Interviewer: What is the target, and where does the binder sit?

Designer: It is the ubiquitin-like-conjugating enzyme ATG10, an autophagy protein, from a beetle of the family Tenebrionidae. The binder is an antibody Fv whose heavy chain meets a helix and whose light chain covers neighbouring strands and a loop. Every structure and binding effect here is computed by prediction, not measured.

Interviewer: The target sequence is: MNRKRDITLQIVHEPEGTDPFVTSGYAHRETMSASGDDGGGLSYEKFLECIKQIVQISNDIHDGWQLHSKEGVDTGGYITKKASQELEKSSEGAKLIALFEYHIAYNINYGVPVLCFLAWKQDGSSLQIEEYCEYNKKFSDYDILSTLTQLDHPVLCRPFLTLHPCRTRDVLDTFQNKSKNPVISWLSVISPFLDLRLEEEYIKAC

The starting antibody is: VH: QVQLQQSGAELVRPGTSVKISCKASGYTFTDYAMGWVKQRPGHGLEWIGDIIIRSGYTNYNEKFKGKATLTADTSSSTAYMQLSSLTSEDSAVYFCATYIGNDAYWGQGTTLTVSS VL: DIQMTQSSSSFSVSLGDRTTITCKASEDIHLRVAWFQQKPGNAPRLLISGALIRATGVPSRFSGSGSGKDYTLSITSLQTEDVATYYCQQHEKLPYTFGGGTKLEIK

How do we name the residues?

Designer: Numbering is sequential along each chain, not by an antibody scheme. H: and L: mark the heavy and light chains, and unprefixed residues are the target's. Each mutant is compared with the baseline, the best design so far.

Interviewer: Should H:p.Ile52Tyr be considered a gain-of-binding variant?

Designer: No, it is predicted to lose binding. In CDR-H2, isoleucine and tyrosine both pack against Asp60 on the helix, but the pose shifts. The ring may be awkward in this setting, though the contacts do not show why.

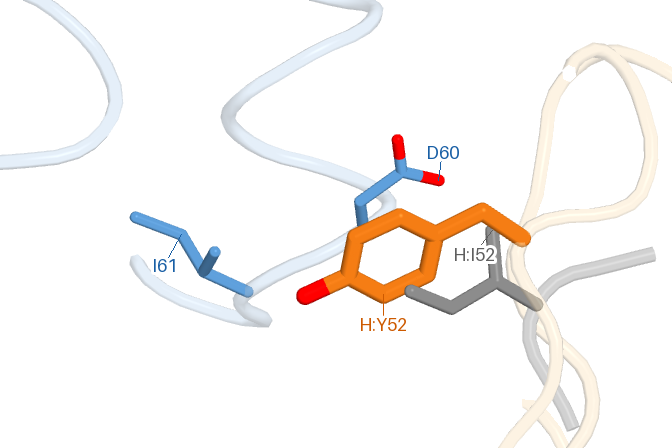
H:p.Ile52Tyr near Asp60 and Ile61, with the old side chain gray, the new one orange and target residues blue. Throughout, dashed lines are the polar contacts of just the one model drawn; the description keeps to bonds found in a majority of the models.

Interviewer: Is H:p.Ile52Asn expected to be affinity-enhancing or affinity-reducing?

Designer: Expected to be reducing. Asparagine keeps the packing on Asp60 and adds a hydrogen bond to it, while contacts appear elsewhere with Asn59, Gln66 and Ala83. Those gains leave the loss unexplained, and more contacts need not make a better design.

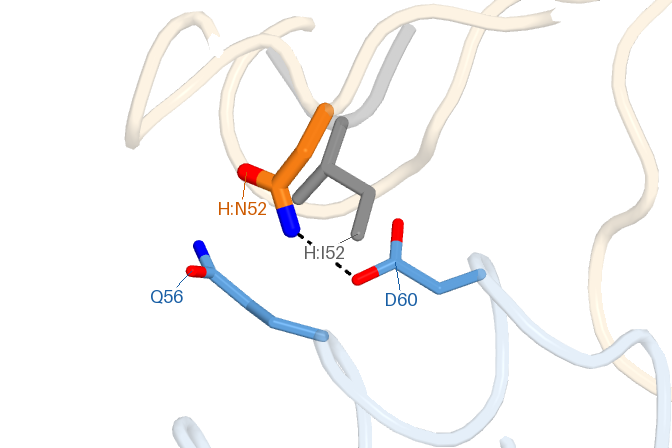
H:p.Ile52Asn near Gln56 and Asp60, with the old binder laid onto the new pose.

Interviewer: Tell me whether combining H:p.Ile52Leu, L:p.Gly50Gln and L:p.Ile53Val leaves predicted binding better or worse than the baseline.

Designer: Worse. H:Leu52 still rests on Asp60, and in CDR-L2, L:Gln50 retains glycine's backbone hydrogen bond to Ser84. The shorter L:Val53 keeps Leu99 but loses Lys82, and the pose moves. No single mutation can be blamed.

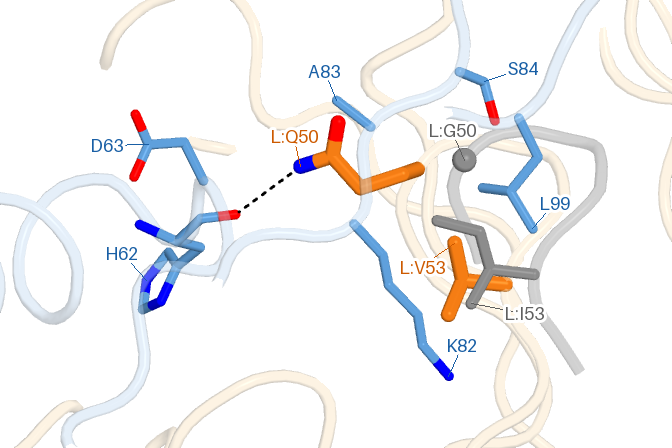
L:p.Gly50Gln and L:p.Ile53Val near Lys82, Ala83, Ser84 and Leu99.

Interviewer: Does the mutant with H:p.Asp31Glu, H:p.Ala33Gly and L:p.Gly50Asn gain binding?

Designer: No, it is predicted to be neutral. The backbone hydrogen bonds from H:31 in CDR-H1 to Asn59 and from L:50 to Ser84 survive, as such bonds can when side chains change. Alanine at H:33 only grazes Asn59 and His62, and glycine grazes just Asn59. The framework's L:Ser67 loses its hydrogen bond to Glu86. We keep the starting design.

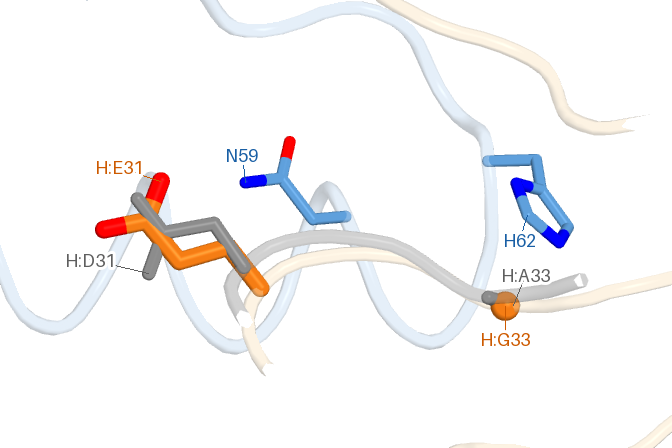
H:p.Asp31Glu and H:p.Ala33Gly near Asn59 and His62.

Interviewer: Is H:p.Tyr99Ser expected to enhance or reduce affinity?

Designer: To reduce it. This CDR-H3 tyrosine packs against His62, whereas serine merely brushes His62 and Ile7. The antibody shifts, and L:Arg32 picks up Lys4. The broad ring probably provides support that a small side chain cannot.

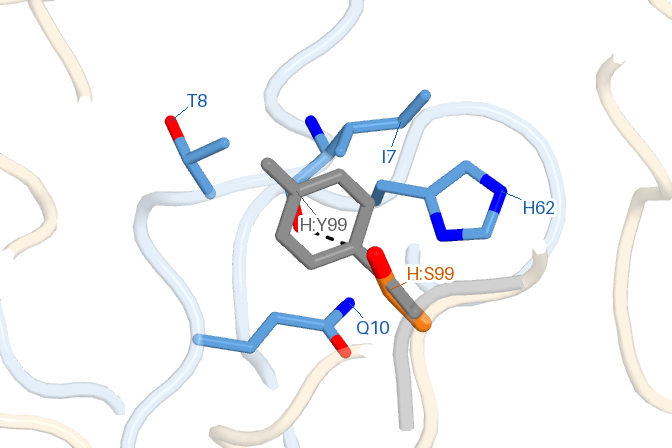
H:p.Tyr99Ser near Ile7, Thr8, Gln10 and His62, with the old binder laid onto the new pose.

Interviewer: Does L:p.Arg32Ile leave modelled binding better or worse?

Designer: Worse. The CDR-L1 arginine forms a salt bridge with Glu199 and packs against Arg197 despite their like charges. Isoleucine makes no stable contact, the pose changes, and L:Leu52 loses Ile97. Arginine's reach and charge appear to suit this loop.

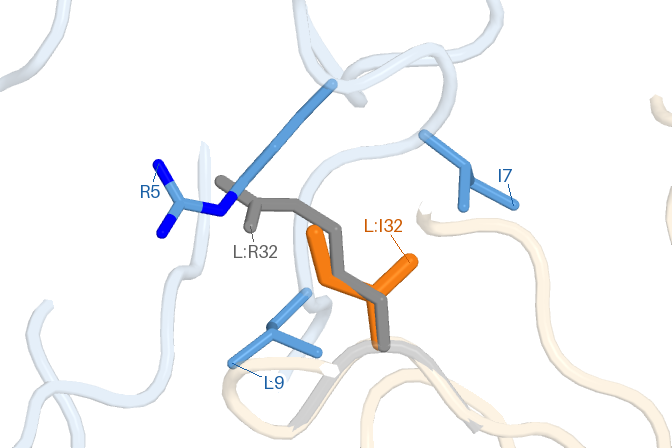
L:p.Arg32Ile with Arg5, Ile7 and Leu9, the old binder laid onto the new pose.

Interviewer: Should H:p.Tyr32Asp count as a gain-of-binding variant?

Designer: No, predicted binding is neutral. Aspartate packs on Asn59 as tyrosine does, and adds a hydrogen bond. H:Asp31 also engages Gln56, and H:Arg54 forms a salt bridge with Asp60. Polar groups must shed water to pair up, which may offset these gains.

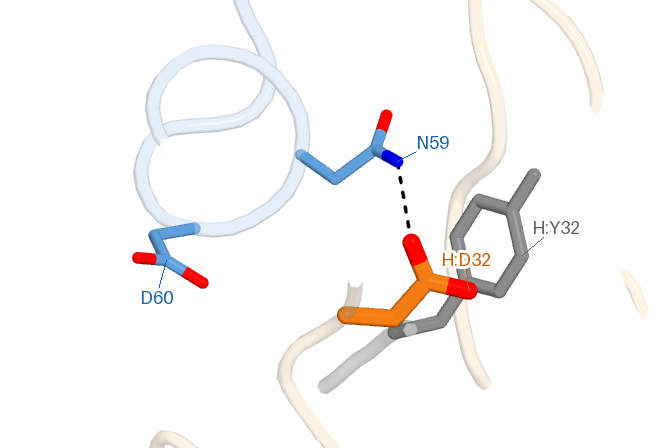
H:p.Tyr32Asp near Asn59 and Asp60.

Interviewer: Is L:p.Leu31Tyr expected to be enhancing or reducing?

Designer: Strongly reducing, by prediction. This CDR-L1 leucine lies along Ser84, Gln85 and Glu86, while tyrosine scarcely reaches Glu86. L:Ser67 loses its bond to Glu86, and L:Arg32 approaches the like-charged Lys81, although L:His30 gains a hydrogen bond and packing with Arg197. The ring likely cannot fit against the strand as leucine does.

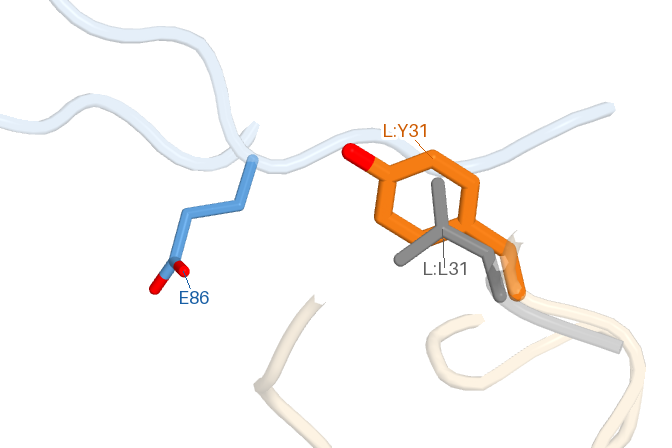
L:p.Leu31Tyr near Glu86, with the old binder laid onto the new pose.

Interviewer: Tell me whether H:p.Asn102Asp leaves predicted binding better or worse.

Designer: Better, and it becomes the baseline. Both residues at this CDR-H3 position only skim Gln66 and Lys82, so direct contacts do not explain it. A negative charge near the positive lysine plausibly helps, since attraction acts at a distance.

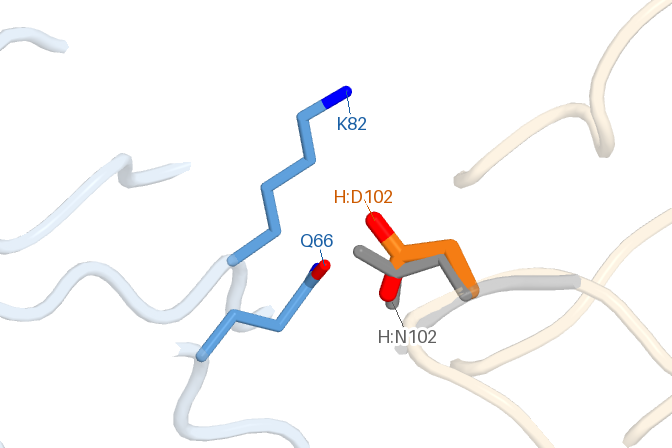
H:p.Asn102Asp near Gln66 and Lys82.

Interviewer: Is H:p.Tyr32Phe a gain-of-binding variant?

Designer: No, it comes out neutral in the prediction. Phenylalanine takes over tyrosine's packing on Asn59, so the hydroxyl seems dispensable. Tyrosine stays.

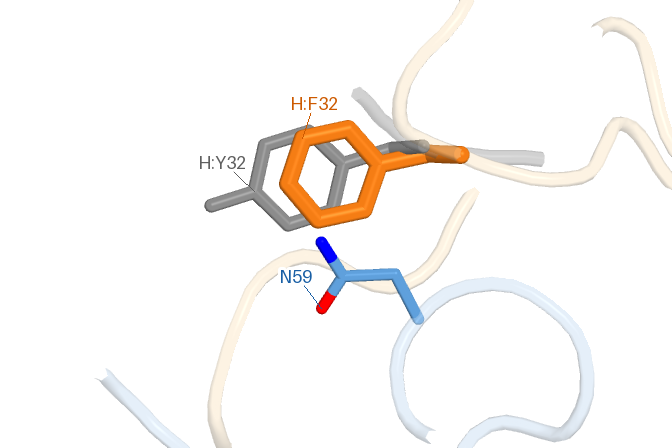
H:p.Tyr32Phe beside Asn59.

Interviewer: Would H:p.Asp31Ser enhance or reduce affinity?

Designer: It is expected to do neither. Serine makes the same backbone hydrogen bond to Asn59, suggesting that the main chain matters more than the charge. The baseline is unchanged.

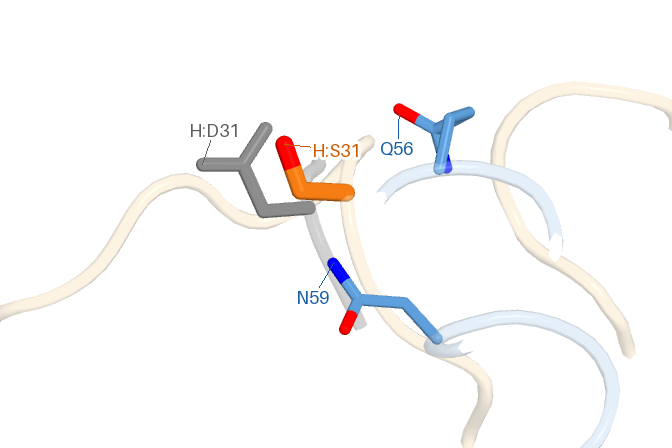
H:p.Asp31Ser near Gln56 and Asn59.

Interviewer: With H:Asp102 now present, does H:p.Ile52Tyr leave predicted binding better or worse?

Designer: Better, so it joins the baseline. Tyrosine again replaces isoleucine against Asp60, and this time H:Ala33 packs there too. Only H:Asp102 distinguishes this mutant from the earlier one. Perhaps that charge steadies the pose enough to accommodate the ring.

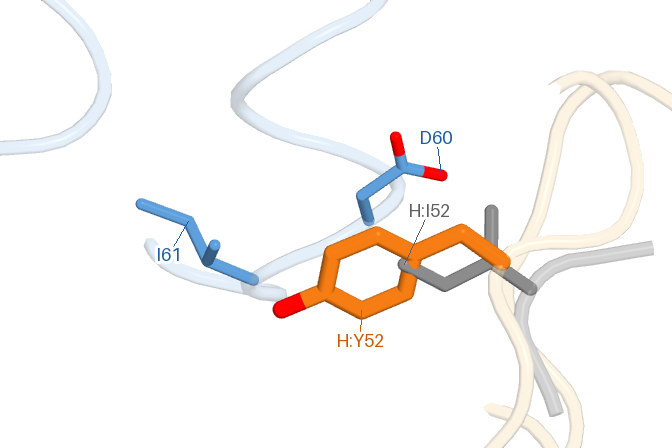
H:p.Ile52Tyr near Asp60 and Ile61, in the antibody carrying H:Asp102.

Interviewer: Should H:p.Asp102Glu with L:p.His30Lys and L:p.Ala51Leu be considered a gain-of-binding variant?

Designer: Yes, it is predicted to gain binding, and all three carry forward. In the baseline, H:Asp102 now has a salt bridge to Lys82, and the longer glutamate keeps it and adds packing. L:Leu51 lies against Ser84 and Ile97, where alanine has no lasting contact. Its neighbour L:Leu52 gains a backbone hydrogen bond to Ser84 and packing on Leu99. L:Lys30 replaces a glancing contact with Arg197 by a nearby like charge, which could be a cost. Fuller packing may explain the gain, but no mutation is isolated.

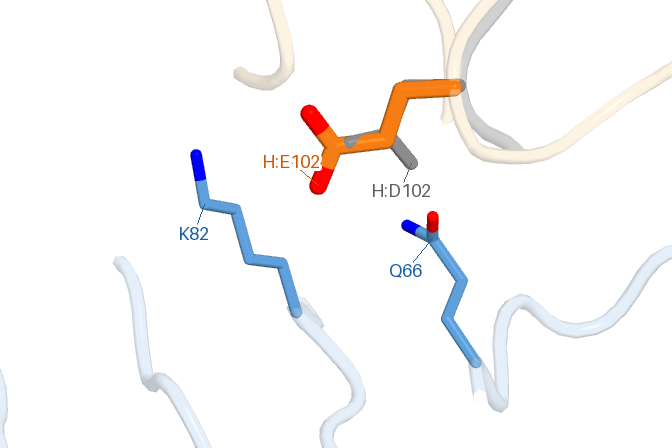
H:p.Asp102Glu near Gln66 and Lys82.

Interviewer: Is L:p.Ile53Val alone expected to be enhancing or reducing?

Designer: Neither, by prediction. Isoleucine spans Lys82 and Leu99, while valine holds only Lys82. L:Leu52 also covers Leu99, which may soften the loss. Isoleucine stays.

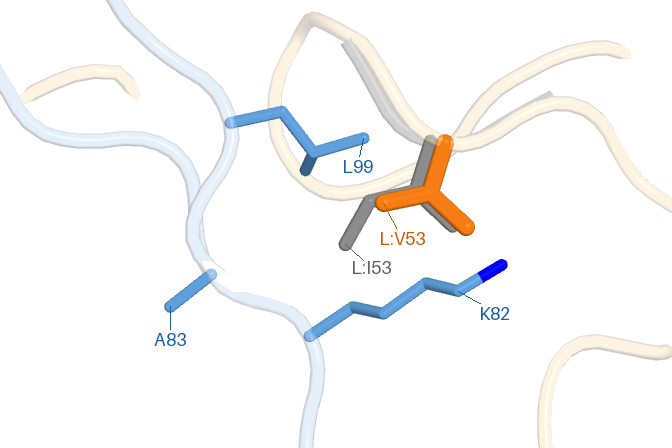
L:p.Ile53Val near Lys82, Ala83 and Leu99.

Interviewer: Which design is best overall?

Designer: The one carrying H:p.Ile52Tyr, H:p.Asn102Glu, L:p.His30Lys and L:p.Ala51Leu. It is predicted to bind far better than the start, with a confidently modelled interface.

Its sequence is: VH: QVQLQQSGAELVRPGTSVKISCKASGYTFTDYAMGWVKQRPGHGLEWIGDIYIRSGYTNYNEKFKGKATLTADTSSSTAYMQLSSLTSEDSAVYFCATYIGEDAYWGQGTTLTVSS VL: DIQMTQSSSSFSVSLGDRTTITCKASEDIKLRVAWFQQKPGNAPRLLISGLLIRATGVPSRFSGSGSGKDYTLSITSLQTEDVATYYCQQHEKLPYTFGGGTKLEIK

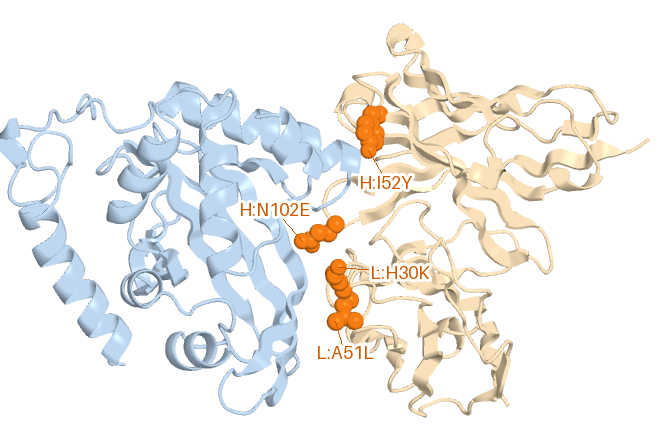
The whole final complex, with the target pale blue, the binder pale orange and side chains that differ from the start as orange spheres.

Interviewer: What does this target want from a binder?

Designer: Along the strands, the predictions favor aliphatic side chains, with L:Leu31 on Ser84 through Glu86 and L:51 to L:53 covering Ser84, Ile97, Leu99 and Lys82. They favor an acid at H:102 facing Lys82, a ring at H:99 against His62, and tyrosine at H:52 on Asp60 once that acid is present. They also favor L:Arg32, which in the best design packs on Arg197 without its Glu199 bridge, while L:Glu92 pairs with Arg197.

H:31 and H:32 tolerate the substitutions tried, provided, it seems, that contact with Asn59 persists. The predictions argue against tyrosine at L:31 above all, and against serine at H:99, isoleucine at L:32 and, at least in the starting background, asparagine at H:52.